# Reading the interface between a minibinder and ThiS

The binder covers a patch of β-strands and loops on the bacterial thiamine biosynthesis protein ThiS, along with its glycine-rich C-terminal tail. This surface mixes hydrophobic side chains, charged groups and exposed backbone.

The target sequence: MNVWVNGEARTLPEGSTLSSLLALLNLGSGPGVAVEVNAEVVRRARHPEHRLQDGDRVEIVTFVGGG

The starting binder, 82 residues long: DLPNLSFDEAVEVMRPVLAGLLGVSESEFRVNGMKPESATGKLFLETAAIFAANKVTSPEEIKKVKDPEDLRRVRLFLDTIQ

In silico complex, binder last:
Amino acid sequence: MNVWVNGEARTLPEGSTLSSLLALLNLGSGPGVAVEVNAEVVRRARHPEHRLQDGDRVEIVTFVGGG
Amino acid sequence: DLPNLSFDEAVEVMRPVLAGLLGVSESEFRVNGMKPESATGKLFLETAAIFAANKVTSPEEIKKVKDPEDLRRVRLFLDTIQ
Repeated sequence: MNVWVNGEARTLPEGSTLSSLLALLNLGSGPGVAVEVNAEVVRRARHPEHRLQDGDRVEIVTFVGGG
Repeated sequence: DLPNLSFDEAVEVMRPVLAGLLGVSESEFRVNGMKPESATGKLFLETAAIFAANKVTSPEEIKKVKDPEDLRRVRLFLDTIQ
């Protein structure tokens, strides 16, 4: 399936969750990451159970480092 | 009754509190990828306004937020990033 992450297309395995996406991006389960899916905030506790769908728009904000 | 903070003001209010919660120095705290008008941006600005109004400058001072609605908003933001 294909999703948008911060405006860039990414191909993910079917059944991917927000947690699995964050792990792929090396953002793991560490604190300091906020995620929106389709313009709605997804609380961190829900990341492991939030299944992504083809065409989802994911926006990721980080609060530590970055450059 | 909450103060209207610019984005830059909100970042400075949040810096000592969030850096402490995240276990980093204040100099390592950066906000990357946030659009102030987004759902995350609005929640960030609301949380900063609540912290400013209650003079919260550290994680342990979050308990100074007594208004149940304000506390719910703060908790929602913290649950987003933790």

Every structure and every effect on binding here is computed, not measured. Each round makes swaps in the parent sequence, the best design so far, and is compared with it. Residues belong to the binder unless marked as the target's.

## The target's tail and the edges of the patch

Round 1 makes Leu18Phe + Glu28Asn + Asp79Tyr. Leu18, in helix 1, grazes target Phe63, while loop residue Glu28 and helix 4 residue Asp79 form backbone hydrogen bonds with target Gly65 and Arg44, respectively. Once these swaps are introduced, predicted binding weakens. Phe18 meets target Phe63, Asn28 shifts to target Gly66, and Tyr79 lies against target Arg43 without the backbone bond. That loss or the rearranged tail contacts may be responsible.

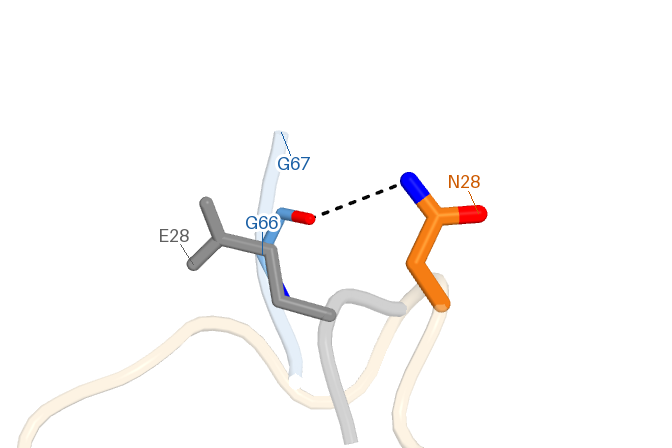
Glu28Asn near target Gly66 and Gly67, with the old binder laid onto the new pose, the old side chain gray, the new one orange and target residues blue. In every panel, a dashed line is a polar contact in that particular model; the text follows the consensus of the predictions, so the two can differ.

Round 2 tries Glu28Pro + Asn32Arg + Ile81Asn. Glu28 bonds to target Gly65, and Asn32 to target Thr62 and Gly65. Ile81, in helix 4, rests on target Ala34 and Phe63. With these in place, predicted binding falls. Pro28 moves to target Gly66, Arg32 keeps only the backbone hydrogen bond, and Asn81 leaves target Ala34. Polar asparagine may suit that hydrophobic spot poorly, though its effect is not isolated.

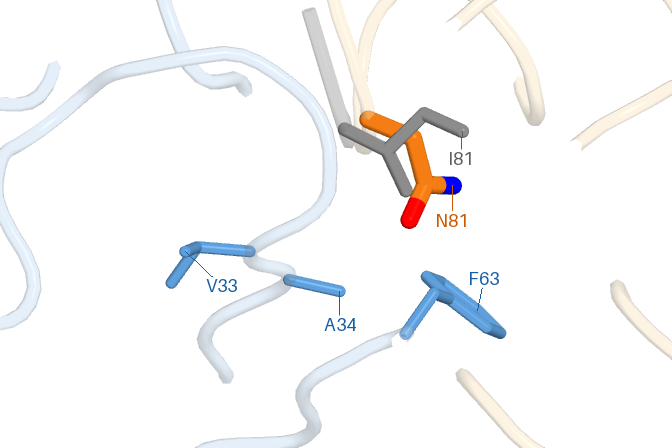
Ile81Asn beside target Val33, Ala34 and Phe63.

Round 3 brings Glu28Asp + Phe29Leu + Ala39Gln. Glu28 bonds to target Gly65, neighbouring Phe29 lies against target Phe63, and the backbone of Ala39, starting helix 2, bonds to target Glu36. Swap these in and the design is expected to bind much like the parent sequence. All three contacts survive, and Gln39 reaches target Val41 without evident benefit.

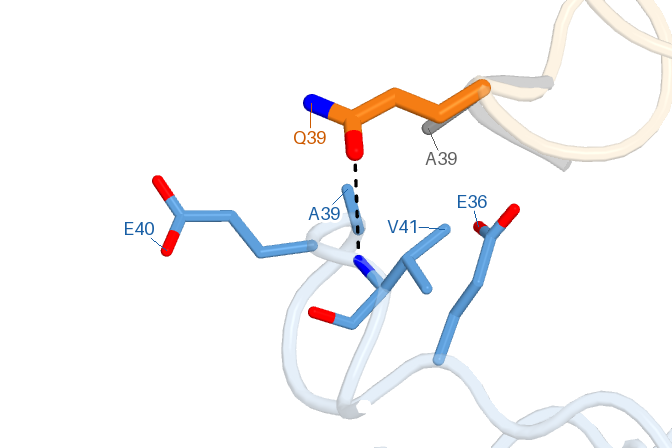
Ala39Gln near target Glu36, Ala39, Glu40 and Val41.

Round 4 makes Phe29Ala alone, removing the ring that contacts target Phe63. If this swap goes ahead, the parent sequence is predicted to be outperformed, so Ala29 is carried forward. Alanine hardly reaches target Phe63, but Leu18 and Leu22 now settle against it, and Asn32 gains a bond to the backbone of target Thr62. The original ring may have obstructed a better fit.

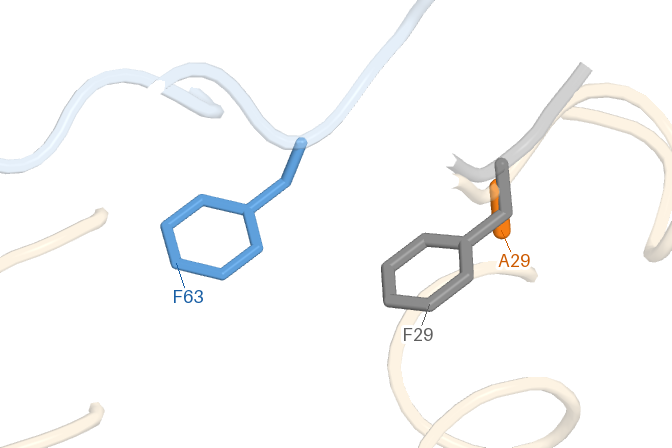
Phe29Ala beside target Phe63.

## Helix 2 and the loop leading into it

Round 5 combines Leu18Tyr + Ala39Val + Thr40Leu. Leu18 contacts target Phe63, while Ala39 and Thr40 bond to target Glu36 through their backbones, Thr40 through its hydroxyl too. Introduced into this binder, the trio is a predicted setback. Tyr18 keeps its contact, Val39 touches target Ala39, and Leu40 spreads over target Ala34, Glu36, Val41 and Val61. However, Leu76 loses target Val41 and Arg43, suggesting that the added bulk displaces other contacts.

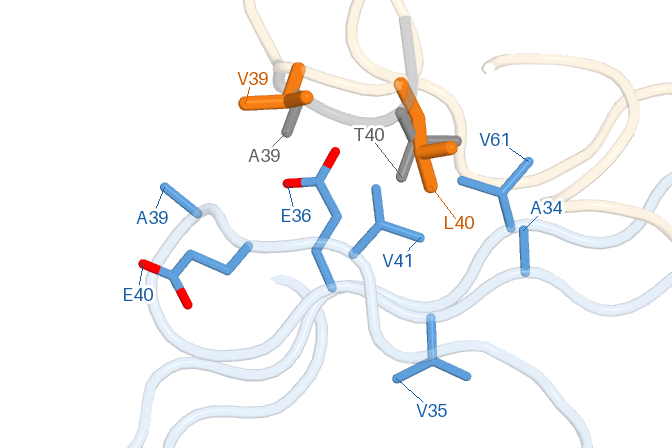
Thr40Leu and Ala39Val among target Ala34, Glu36, Ala39, Val41 and Val61.

Round 6 tries Arg30Lys in the loop, where arginine bonds backbone to backbone with target Phe63 and touches target Gly65. Once lysine is introduced, modelled binding is neither tighter nor weaker. The glycine contact fades, but the backbone bond, which needs no particular side chain, remains.

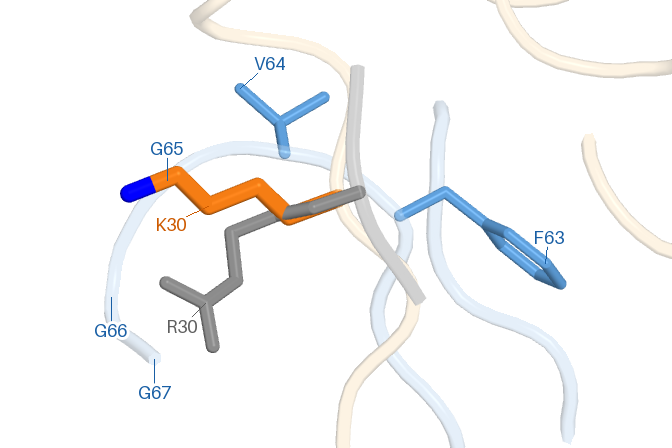
Arg30Lys along target Phe63 to Gly67.

Round 7 makes Arg30Lys + Ser38Gly + Asp79Glu. Arg30 lies along the target's tail, Ser38 bonds to target Glu36, and Asp79 forms a salt bridge with target Arg43. With these in place, predicted binding stays level. Lys30 bonds to the backbone of target Phe63 and Val64, and Glu79 preserves the bridge. Gly38 gives up serine's hydrogen bond, which seems either dispensable or compensated.

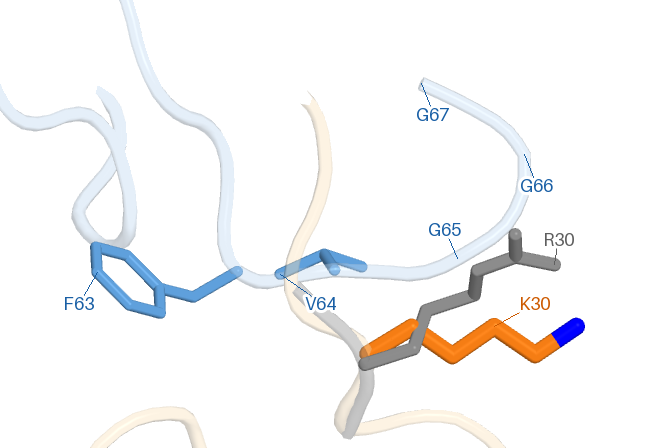
Arg30Lys beside the target's tail, Phe63 to Gly67.

Round 8 tests Thr40Ile. Threonine touches target Val61 and offers both backbone and hydroxyl to target Glu36. Swap in isoleucine and the design ends up a stronger predicted binder, becoming the parent sequence. Ile40 keeps the backbone bond and covers target Ala34, Val35, Glu36 and Val61. It retains threonine's β-branched shape, and its broader nonpolar contact probably outweighs the lost hydroxyl.

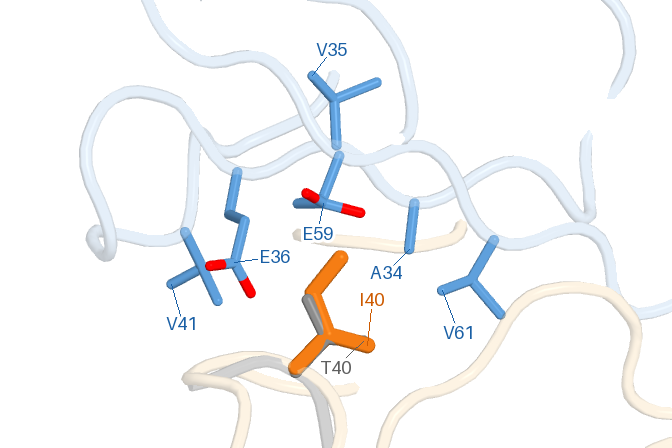
Thr40Ile against target Ala34, Val35, Glu36 and Val61.

Round 9 introduces Val31Ser + Ser38His + Ile40His. Val31 rests on target Phe63, Ser38 now only brushes target Glu36, and Ile40 covers the strands. If these go ahead, the parent sequence is predicted to remain the better binder by far. Ser31 keeps its contact and His38 meets target Glu59, whose salt bridge with Lys35 disappears. His40 bonds to target Glu36 but leaves target Val61. Making two hydrophobic contacts polar is a plausible cost, as is the broken bridge.

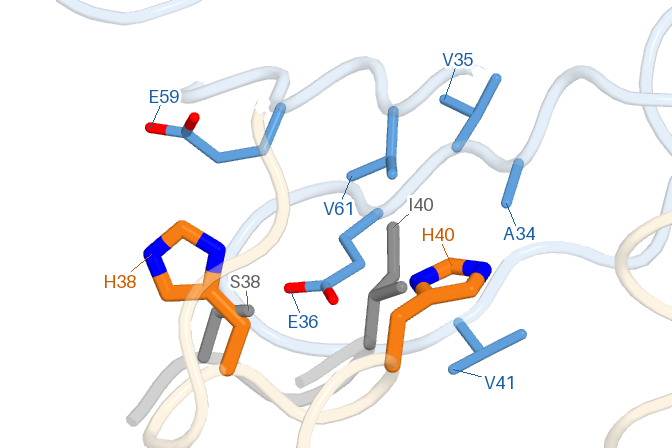
Ile40His and Ser38His near target Ala34, Glu36, Glu59 and Val61.

Round 10 makes Gly33Asn, at a loop position that skims target Ile60 and Val61. Introduced here, it is neutral for predicted binding. Asn33 adds only a glancing contact with target Asn6, apparently too little to matter.

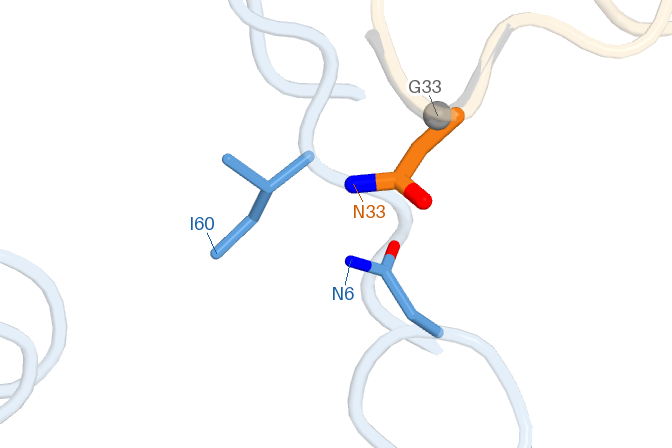
Gly33Asn near target Asn6 and Ile60.

## The flanking helices and the loop along the tail

Round 11 tries Leu22Gly in helix 1, where leucine nestles among target Pro31, Gly32, Phe63 and Val64. Once glycine is introduced, the design becomes a weaker predicted binder. Gly22 gains a backbone bond to target Gly65, but Glu28 and Arg30 lose theirs to the tail. Leucine's bulk probably helps position the tail for those bonds.

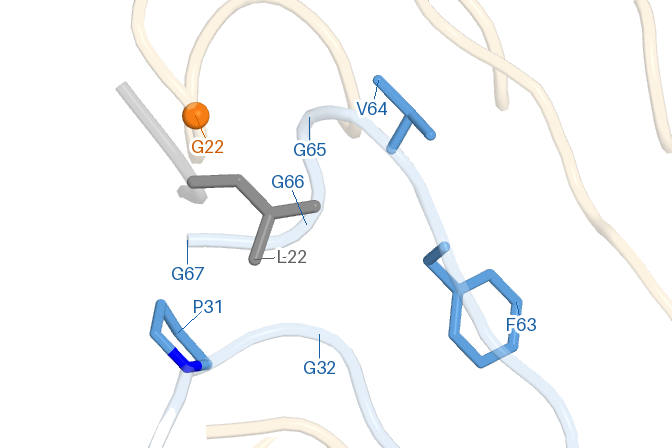
Leu22Gly with target Pro31, Gly32 and Phe63 to Gly67.

Round 12 combines Ile40Leu + Asp79Leu + Thr80Ile. Ile40 covers the strands, Asp79 engages target Arg43 and Arg44, and Thr80 touches target Ala34. With these in place, predicted binding falls steeply. Leu40's packing shrinks to target Val61, Leu79 loses the salt bridge and backbone bond, and Ile80 shifts to target Val41. Binder Ala39 also releases target Glu36. Extra hydrophobicity seems a poor substitute for matched shape and charge.

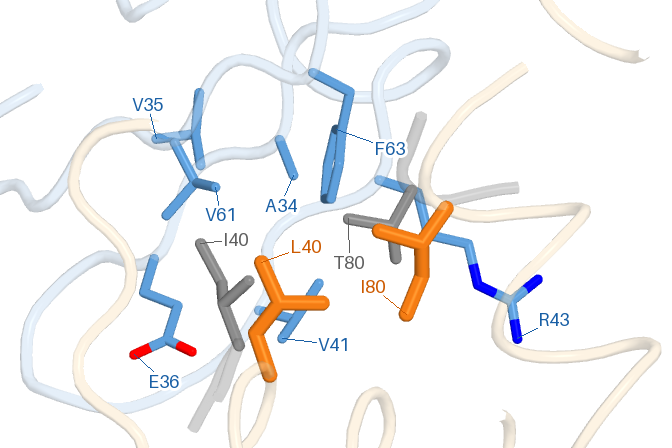
Ile40Leu and Thr80Ile among target Ala34, Glu36, Val41, Arg43 and Val61.

Round 13 revisits Arg30Lys, with arginine now bonded to the backbone of target Phe63 and Val64. Swap in lysine and the design is expected to bind like the parent sequence. Both bonds persist, consistent with the backbone doing the work.

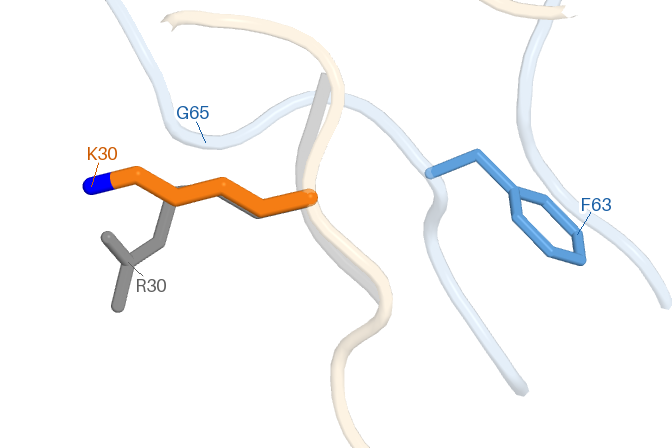
Arg30Lys near target Phe63 and Gly65.

Round 14 makes Ala29Tyr + Arg30Lys + Leu71Gln. Ala29 grazes target Phe63, Arg30 bonds to the tail, and Leu71, in helix 4, has no lasting target contact. If these go ahead, the parent sequence is predicted to be surpassed, so all three are kept. Tyr29 still only grazes target Phe63, Lys30 bonds to that residue and touches target Gly65, and Gln71 stays off the interface. Val24 regains contact with target Val64. Since Arg30Lys alone is neutral, the other swaps probably contribute, but the contacts do not clearly explain the gain.

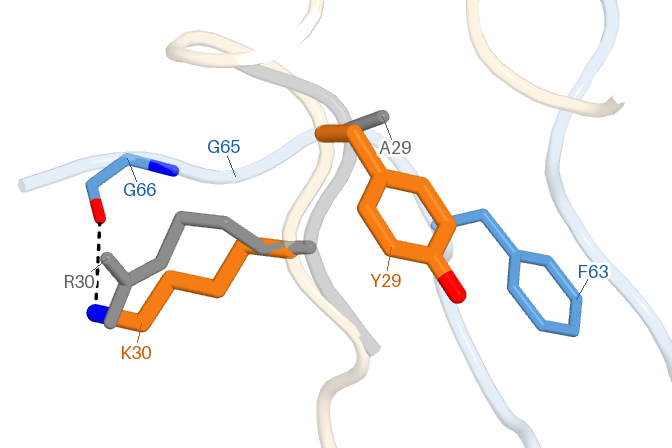
Arg30Lys and Ala29Tyr beside target Phe63, Gly65 and Gly66.

Round 15 tries Ala19Glu + Ala39Pro + Leu76His. Ala19 has no regular target partner, binder Ala39 bonds to target Glu36, and Leu76 leans on target Val41 and Arg43. Introduced together, they are a large predicted setback. Glu19 stays out of contact. Pro39 touches target Glu36 but lacks the amide hydrogen needed for the bond, while His76 and Leu43 both loosen from target Val41. Either loss could matter.

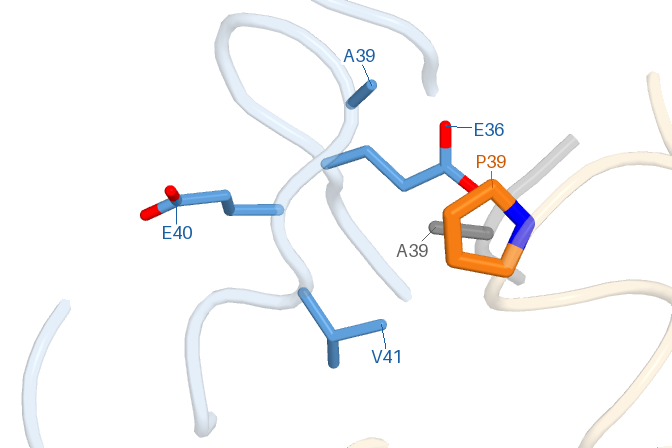
Ala39Pro near target Glu36, Ala39, Glu40 and Val41.

Round 16 tests Val24Ile, in the loop against target Val64. Once it is introduced, predicted binding is essentially unchanged, and the parent sequence stays. Ile24 keeps the contact and Asn32 gains a bond to that residue's backbone, but Leu22 loses target Phe63 and Val64. These changes may cancel.

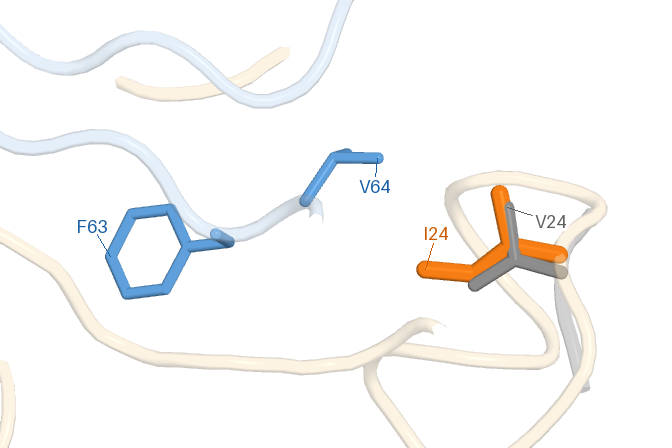
Val24Ile beside target Phe63 and Val64.

## The whole interface

The best design comes from round 14 and differs from the start by Phe29Tyr + Arg30Lys + Thr40Ile + Leu71Gln. It is predicted to bind far better than the start, with a confidently modelled interface.

Its sequence: DLPNLSFDEAVEVMRPVLAGLLGVSESEYKVNGMKPESAIGKLFLETAAIFAANKVTSPEEIKKVKDPEDQRRVRLFLDTIQ

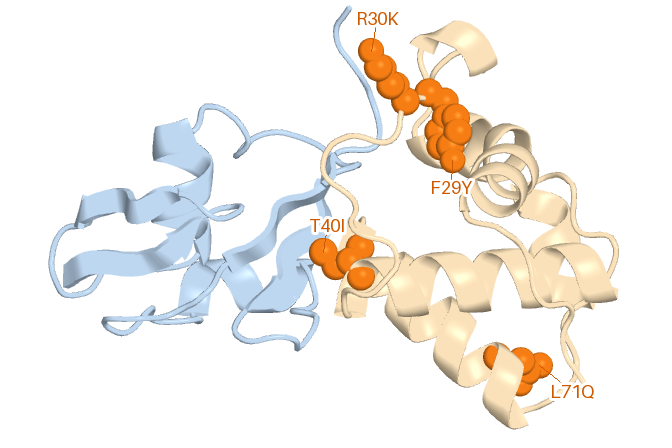
The final complex, with the target pale blue, the binder pale orange and side chains that differ from the start as orange spheres.

The predictions favor a hydrophobic surround for target Phe63, supplied by Leu18, Leu22, Val31, Met34, Phe44, Phe77 and Ile81. Position 29 need not join it, since alanine and tyrosine both appear in improved designs while scarcely touching that ring. Backbone bonds from positions 28, 30 and 32 hold target Thr62, Phe63 and Gly65, and position 30 accepts arginine or lysine.

Over the strands, the predictions favor isoleucine at 40, with backbone amides at 39 and 40 available to target Glu36. At the edges, the better designs keep Leu76 on target Val41, an acidic residue at 79 opposite target Arg43, and Lys35 opposite target Glu59.

The clearest thing to avoid is stripping the side chain from position 22. With less certainty, because these swaps come in groups, the predictions also disfavor proline at 39, leucine or histidine at 40, polar residues at 31, 76 or 81, and loss of the charge at 79.